Minibinder design review: a rice NAC domain-containing protein

The target is a NAC domain-containing protein from Oryza sativa subsp. japonica.

Target sequence: MECGGALQLPPGFRFHPTDDELVMYYLCRKCGGLPLAAPVIAEVDLYKFNPWDLPERAMGGEKEWYFFSPRDRKYPNGQRPNRAAGTGYWKATGADKPVGSPRAVAIKKALVFYAGKPPKGVKTNWIMHEYRLADVDRSAAARKLSKSSHNALRVSIYFF

Starting binder sequence: LEFFNFFFEGGEEEFDEDENTLTITFNEDEDDEDSKIEIIFKLDPETGKVNIVVINHKTGQVLHFEISIEDLKENREEIEDFLERIIELMQ

In silico complex, binder last:
């Protein structure tokens, strides 16, 4: 018997989109106001929670979980270096990477969660990949309407 | 082993043994070829993983799941129920 009407993944079942799939079939559609295939990606205000509180808010998963989060209006390009969340902060690691072929339509950013206050926080095993739509196409007024309302997130935990 | 006696009401099944692929096709609107929804199961024999892709051709929606062949066999009824739910939500 399934839980009271909420969609849950069967045992061993992983929602496992590629980067391209996550961007093209979920993030673009979400920001464009188009219907999504199913509620397999929960919406969360990422910055209200420590990462260990996120798994119970997802539609399922074991070591990685997917969310939409409203785009930060103060930092629409994702340039915020330290992002307070819960009792710690997310810190970017490495360079942004384009997603999409043949032309990039989104930017992927990797972040690691630190417990405590910057710059003295303690690195945790929690990582996040943030996907935001890129404003790389200036071809038409319709592209101005593609200004993103949300980012997509993949939150993961590593074990040594 | 047996790539699977999945049973979905109203689905038309095609099995490609050479590709280890089972495709199940649902047509919700007989007059609209684009109303087709497909579930594609593909076994990767090197990893023992089954990729399950659900495609709504009218909307372009795609869901991609992965499960080990062992977990698929052990949880078949739950997976069938889940995929039927997905088909309902896509319609």
């Amino acid at each position: 018997m399934e839980c009271g009407g909420a969609l849950q993944l069967p045992p061993g079942f992983r929602f496992h989109p590629t980067d391209d799939e996550l961007v093209m079939y979920y993030l673009c559609r979400k920001c464009g106001g188009l219907p999504l295939a199913a509620p397999v990606i929960a919406e969360v205000d990422l910055y209200k929670f420590n990462p260990w509180d996120l798994p119970e808010r997802a539609m399922g998963g074991e070591k990685e979980w997917y969310f939409f989060s409203p785009r930060d209006r103060k930092y629409p390009n994702g340039q915020r270096p330290n992002r307070a969340a819960g009792t710690g902060y997310w810190k970017a690691t490495g360079a942004d990477k384009p997603v999409g072929s043949p032309r990039a339509v989104a930017i992927k950013k990797a972040l690691v969660f630190y417990a405590g206050k910057p710059p003295k926080g303690v690195k945790t095993n929690w990582i996040m990949h943030e996907y935001r739509l890129a404003d790389v196409d200036r071809s038409a007024a319709a592209r101005k309407l593609s200004k993103s309302s949300h980012n997509a997130l993949r939150v993961s935990i590593y074990f040594f | 082993l047996e790539f699977f006696n999945f049973f979905f009401e109203g689905g038309e099944e095609e099995f490609d043994e050479d590709e280890n692929t089972l495709t199940i096709t649902f047509n919700e609107d007989e007059d609209d070829e684009d109303s087709k929804i497909e579930i594609i199961f593909k076994l990767d024999p090197e990893t023992g993983k089954v990729n399950i892709v659900v495609i709504n051709h009218k909307t372009g929606q795609v869901l991609h799941f992965e499960i080990s062949i062992e977990d698929l066999k052990e949880n078949r009824e739950e997976i069938e129920d889940f995929l039927e739910r997905i088909i309902e939500l896509m319609q």

All structures and binding effects described here are computed predictions, and none has been measured.

Round 1. For binding to the target, the binder mutation M90R is predicted to be detrimental. M90, on the binder's helix, only grazes target A37. The arginine variant cannot be placed reliably on the target, so contacts do not explain the loss. The starting design remains the running best.

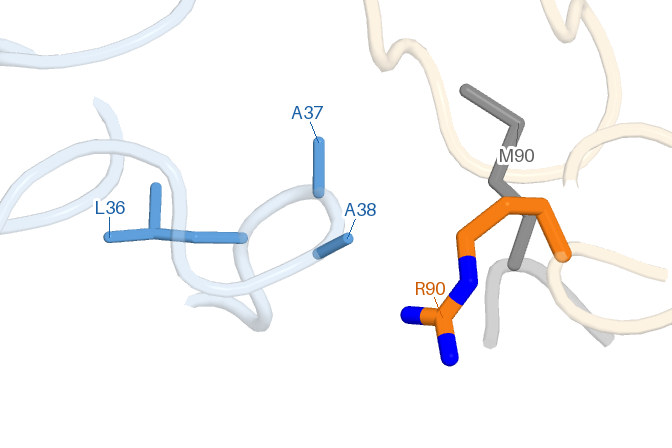
M90R beside target L36, A37 and A38, with the old side chain in gray, the new one in orange and target residues in blue. In every panel, a dashed line is a polar contact in that particular model; only those that persist from model to model count as bonds in the text.

Round 2. The expectation is that D29G/I67V strengthens binding. On binder strand 5, the smaller valine keeps isoleucine's packing against target G12 and F13, while loop position 29 has no lasting target contact in either form. Binder L63 also gains contact with target A38. A smaller side chain may let the strand settle better, but neither mutation is tested alone. Both are carried forward.

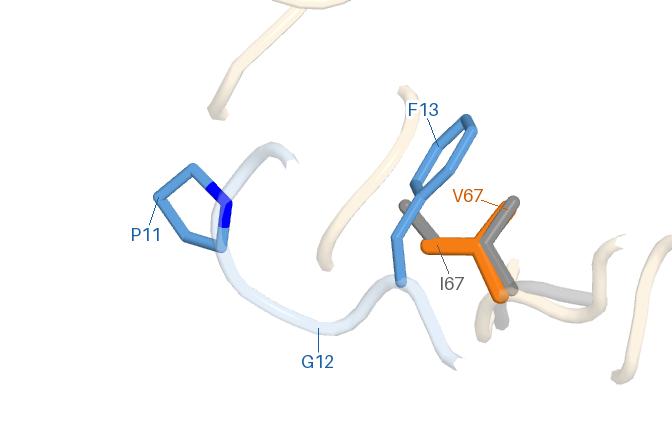
I67V with target P11, G12 and F13.

Round 3. Q61E is modelled to stabilize the complex with the target. On strand 5, glutamine packs against target L36 and A37 and hydrogen-bonds to the L36 backbone. Glutamate still rests on L36 but bonds to the backbone of A37 and A38 instead. A carboxylate is a good acceptor for backbone NH groups, which plausibly suits this target loop. Q61E joins the running best.

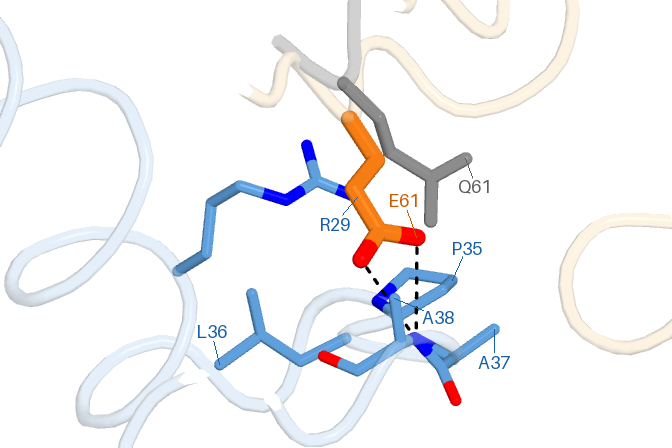
Q61E with target R29, P35, L36, A37 and A38.

Round 4. As a variant of the running best, I52V/V67L/F82L is predicted to be a far weaker binder. On the helix, F82 covers target L7, Q8, L9, P10, F13 and M59, whereas leucine reaches only L7, L9 and F13. Binder V52 nearly loses target F13, and binder L67 loses target G12. Thinner hydrophobic packing around F13 is the likely cause, though the blame cannot be divided. All three mutations are dropped.

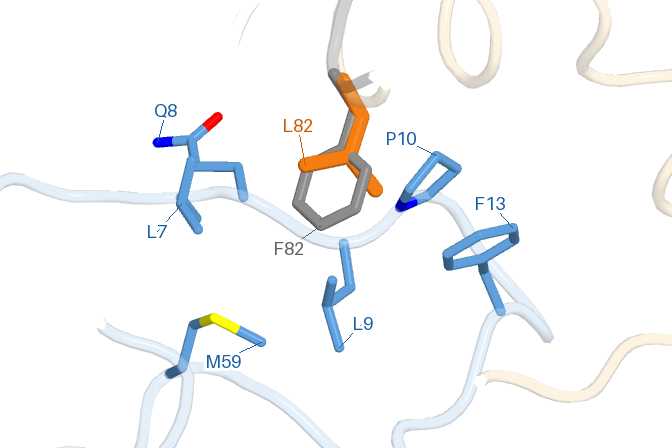
F82L with target L7, Q8, L9, P10, F13 and M59.

Round 5. Summary for L63Q: a large setback in predicted binding. L63, on strand 5, lies against target Y26, A38 and V40. Glutamine keeps Y26 and V40 and adds a hydrogen bond to Y26, but loses A38. The new bond apparently cannot repay the cost of placing a polar amide in a mostly nonpolar site. Leucine stays.

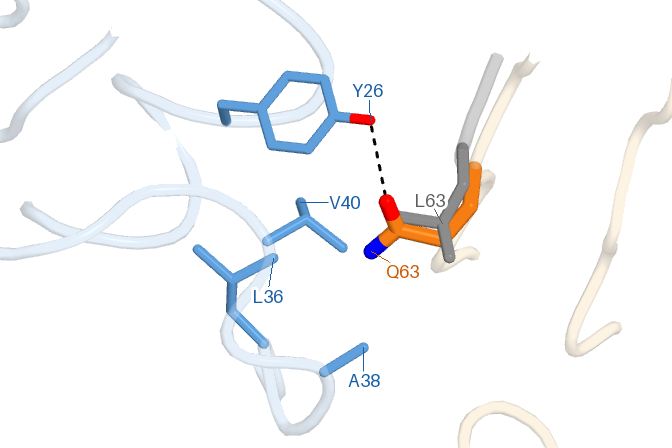
L63Q with target Y26, L36, A38 and V40.

Round 6. For binding to the target, V62A/E88K is computed to be beneficial. Like valine, A62 on strand 5 touches target Y25 and bonds through its backbone to target Y26. Helix position 88 makes no persistent contact before or after. Binder H64 gains a backbone hydrogen bond with target H16 and packing against P17, while losing its bond to E21. Alanine may give its neighbour room to shift, though E88K could also contribute. The pair enters the running best.

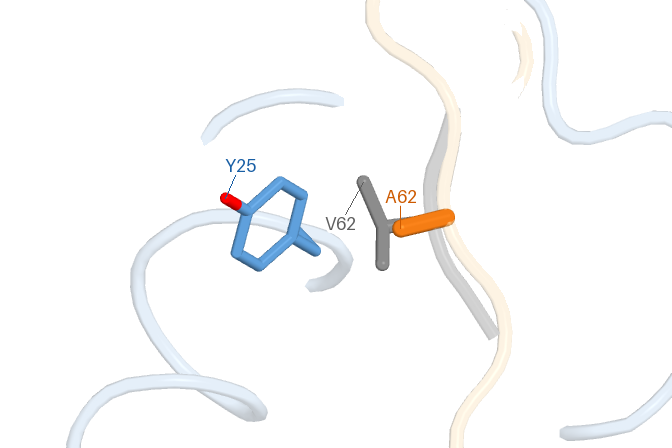
V62A with target Y25.

Round 7. The expectation is that D44N/N75Y/E78S leaves binding about unchanged. On the helix, tyrosine at 75 meets target P11 as asparagine does, while serine at 78 gives up glutamate's contact with P11 and only brushes target P10. Position 44, on strand 3, does not engage the target in either form. The running best stands.

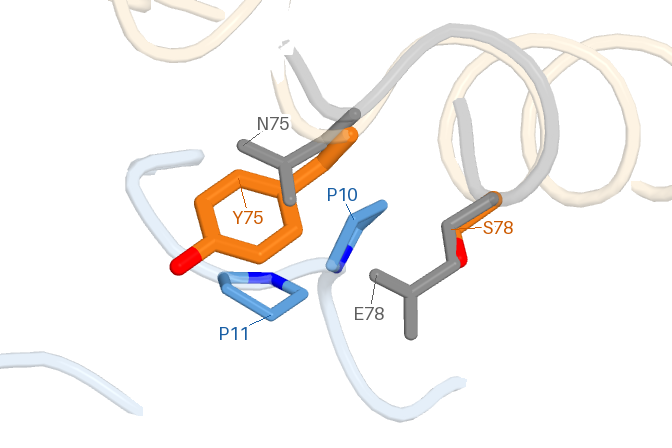
N75Y/E78S with target P10 and P11.

Round 8. L63I/H64L/F65L is modelled to destabilize the complex severely. Each of these strand 5 positions loses contacts. I63 no longer packs against target Y26. L64 loses the backbone pairing with target H16, the contact with P17 and the side-chain hydrogen bond to Y26, which leucine cannot form. L65 keeps target F13 and F15 but falls short of L9 and V40. Shape and hydrogen bonding seem to matter here as well as hydrophobicity, although no mutation is isolated. None is kept.

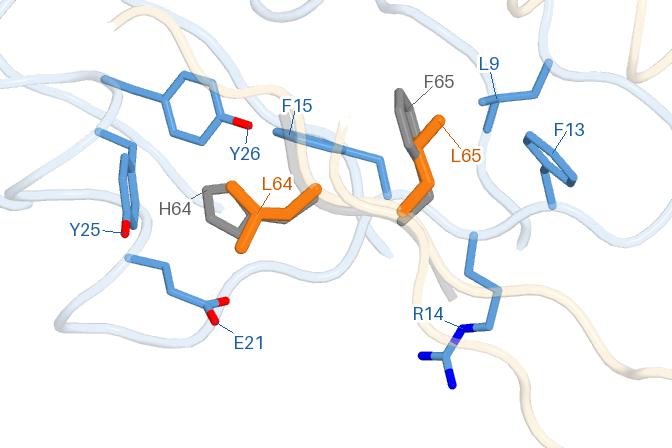
H64L/F65L with target L9, F13, R14, F15, E21, Y25 and Y26.

Round 9. As a variant of the running best, N75Y is predicted to bind about equally well. Either side chain leans on target P11, and with tyrosine present, binder E78 loses its own contact with that proline. Aromatic rings often stack well on proline, but here one contact may simply replace another. N75 is retained.

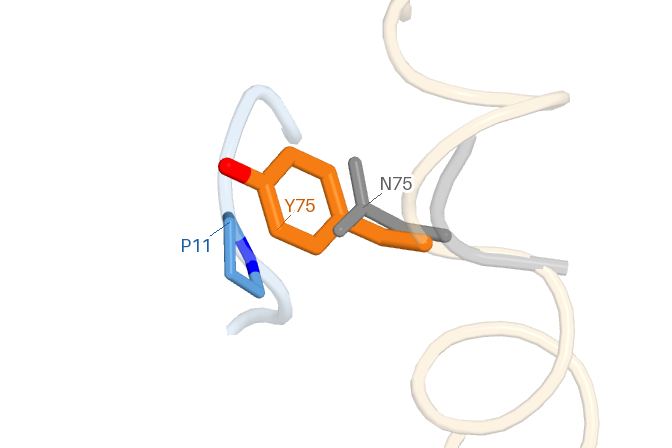
N75Y with target P11.

Round 10. Summary for I52V/E77K: a neutral change in predicted binding. On strand 4, valine preserves isoleucine's packing against target F13, and helix position 77 has no stable contact with either charge. This suggests that the loss in round 4 owes more to V67L, F82L or the combination than to I52V alone. The running best is unchanged.

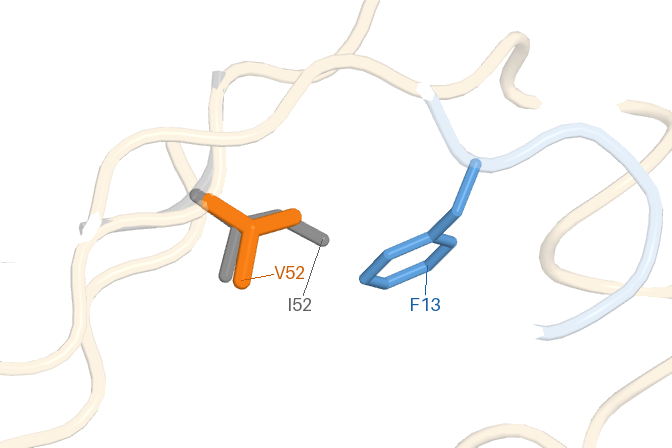
I52V with target F13.

Round 11. For binding to the target, E78S is computed to be neutral. Glutamate reaches from the helix to target P11, whereas the short serine only skims P10 and P11. Tested alone, the contact appears to be worth little. E78 stays.

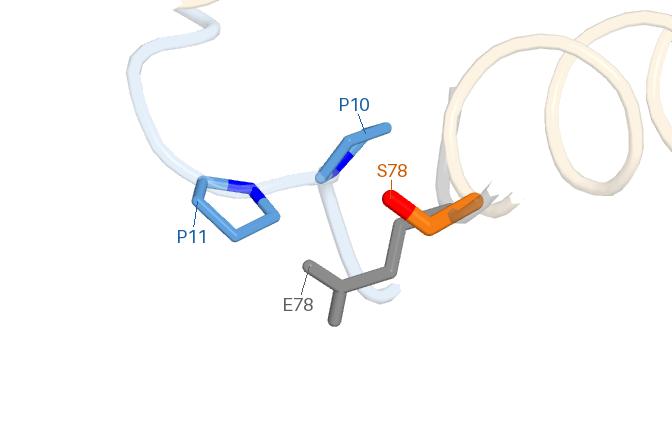
E78S with target P10 and P11.

Round 12. The expectation is that N51K/I52V/I69L strengthens binding. On strand 4, N51 has no regular target partner, but the longer, positively charged lysine forms a salt bridge with target E21. Binder V52 keeps target F13, helix position 69 stays out of the interface, and binder F65 gains contact with target R14. Given round 10, the salt bridge is the likeliest explanation, though N51K is not tested alone. All three mutations are carried forward.

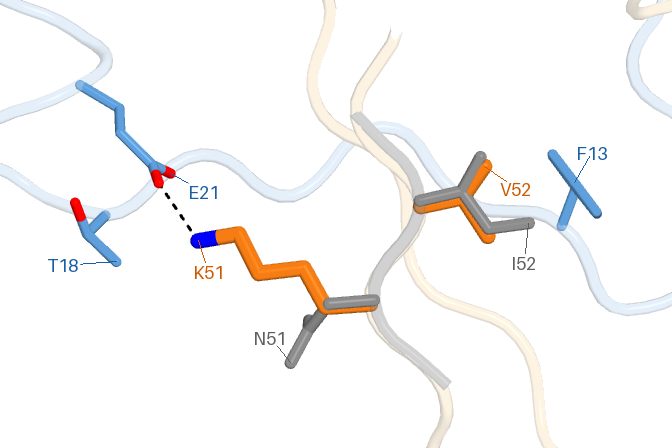
N51K/I52V with target F13, T18 and E21.

Round 13. E66Q/V67M is modelled to leave the complex about as stable as before. On strand 5, Q66 keeps the backbone pairing with target R14 and the contact with H16, but loses glutamate's salt bridge and packing with R14. Methionine at 67 covers target G12 and F13 as valine does. Either this salt bridge adds little or methionine offsets its loss. Neither mutation is adopted.

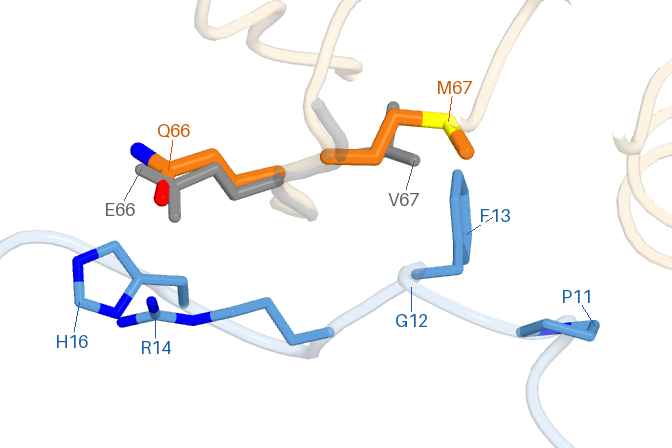
E66Q/V67M with target P11, G12, F13, R14 and H16.

Round 14. As a variant of the running best, E66Q/S68R is predicted to be a similarly effective binder. Here glutamine replaces the salt bridge to target R14 with a hydrogen bond, keeping the backbone pairing and the packing. Position 68, also on strand 5, hardly reaches target G12 as serine or arginine. With round 13, this suggests that the charge at 66 is dispensable. The running best stands.

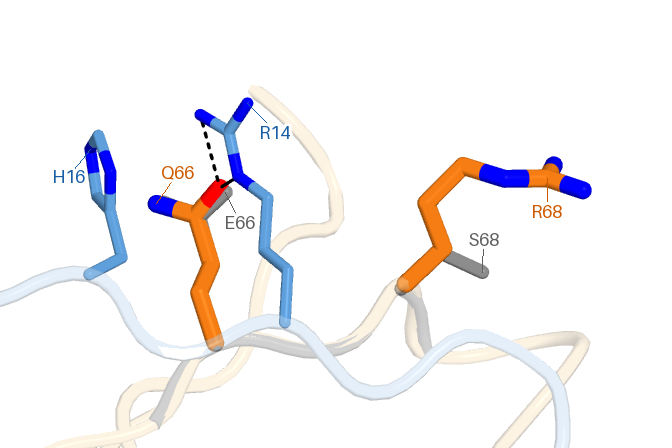
E66Q/S68R with target R14 and H16.

Round 15. Summary for S35G/N75Y/E78S: no clear change in predicted binding. Binder loop position 35 has no settled target contact before or after. Y75 again takes over asparagine's contact with target P11, while S78 keeps only a faint touch on P10 and P11. As in round 7, this part of the interface seems tolerant of side-chain size. The mutations are not kept.

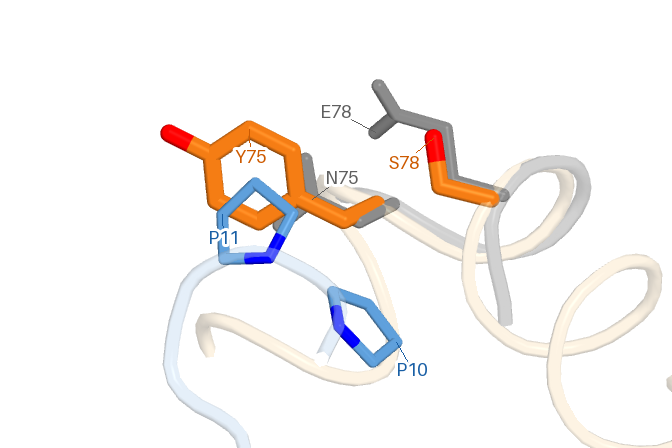
N75Y/E78S with target P10 and P11.

Round 16. For binding to the target, V52I/F65M/D71N is predicted to be highly detrimental. In the running best, V52 touches target F13, F65 sits against target L9, F13, R14 and F15, and D71 on the helix meets target G12. The variant has no dependable placement, so its contacts are unknown. Isoleucine at 52 is tolerated in earlier designs, which points toward the lost aromatic ring at 65, though D71N may share the blame. The variant is discarded.

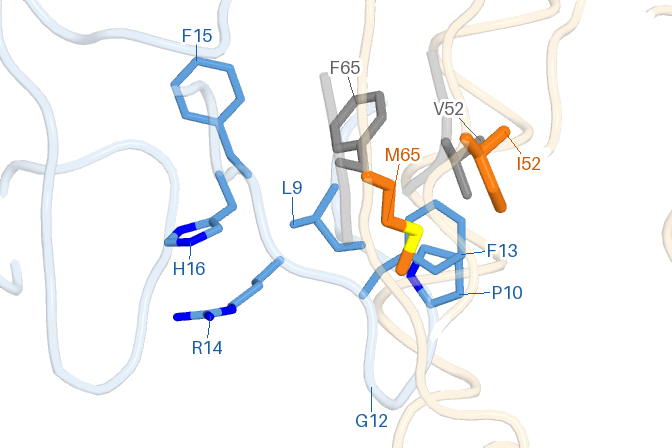
V52I/F65M, with the variant laid onto the earlier design's pose, beside target L9, P10, G12, F13, R14, F15 and H16.

Round 17. The expectation is that E78S, now applied to the round 12 design, leaves binding essentially unchanged. Serine again trades glutamate's packing on target P11 for glancing contact with P10 and P11, supporting a minor role for this side chain. E78 is retained.

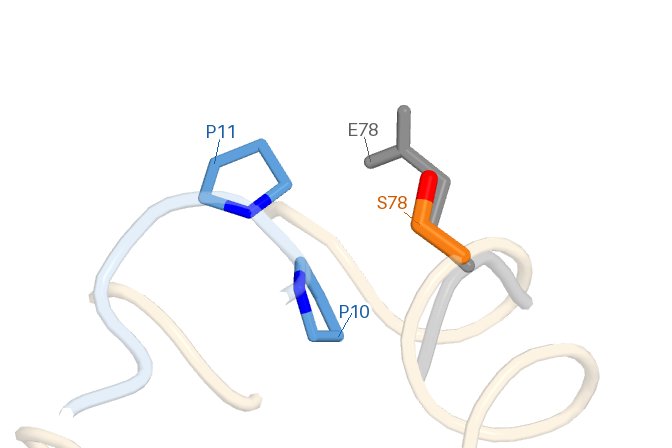
E78S with target P10 and P11.

The best design overall comes from round 12 and carries D29G/N51K/I52V/Q61E/V62A/I67V/I69L/E88K. It is predicted to bind far better than the starting design, and its interface is modelled with confidence.

Final binder sequence: LEFFNFFFEGGEEEFDEDENTLTITFNEGEDDEDSKIEIIFKLDPETGKVKVVVINHKTGEALHFEVSLEDLKENREEIEDFLERIIKLMQ

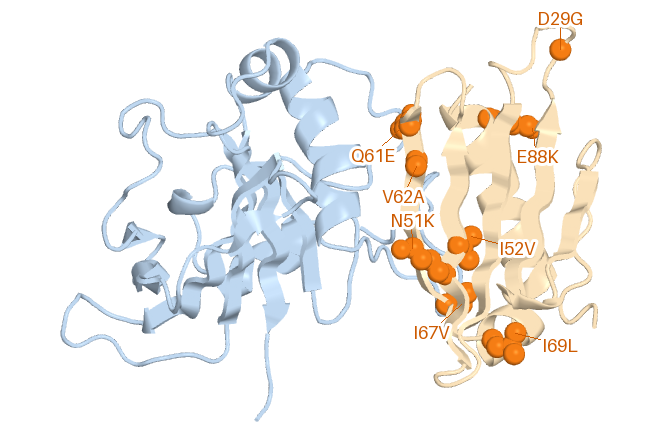
The whole final complex, with the target in pale blue, the binder in pale orange and the side chains that differ from the start as orange spheres.

The predictions favor a binder whose strand 5 pairs with the target's backbone, through binder H64 to target H16 and binder E66 to target R14. Around target F13 they favor a hydrophobic cluster of binder V52, F65, V67, I79 and F82, with both phenylalanines also reaching target L9. Binder position 63 is best served by a nonpolar side chain such as leucine, facing target Y26, A38 and V40, and position 64 by histidine, which both packs and hydrogen-bonds with Y26.

Among polar contacts, the clearest predicted gain is glutamate at binder position 61, against the target backbone at A37. Lysine at 51, opposite target E21, and the smaller A62 and V67 also appear favored, though each arrives with other mutations. Binder positions 66, 68, 75 and 78 accept the substitutions tried without benefit. The predictions argue against glutamine at 63 and arginine at 90 and, on the evidence of combined mutations only, against replacing the rings of H64, F65 and F82 with non-aromatic side chains.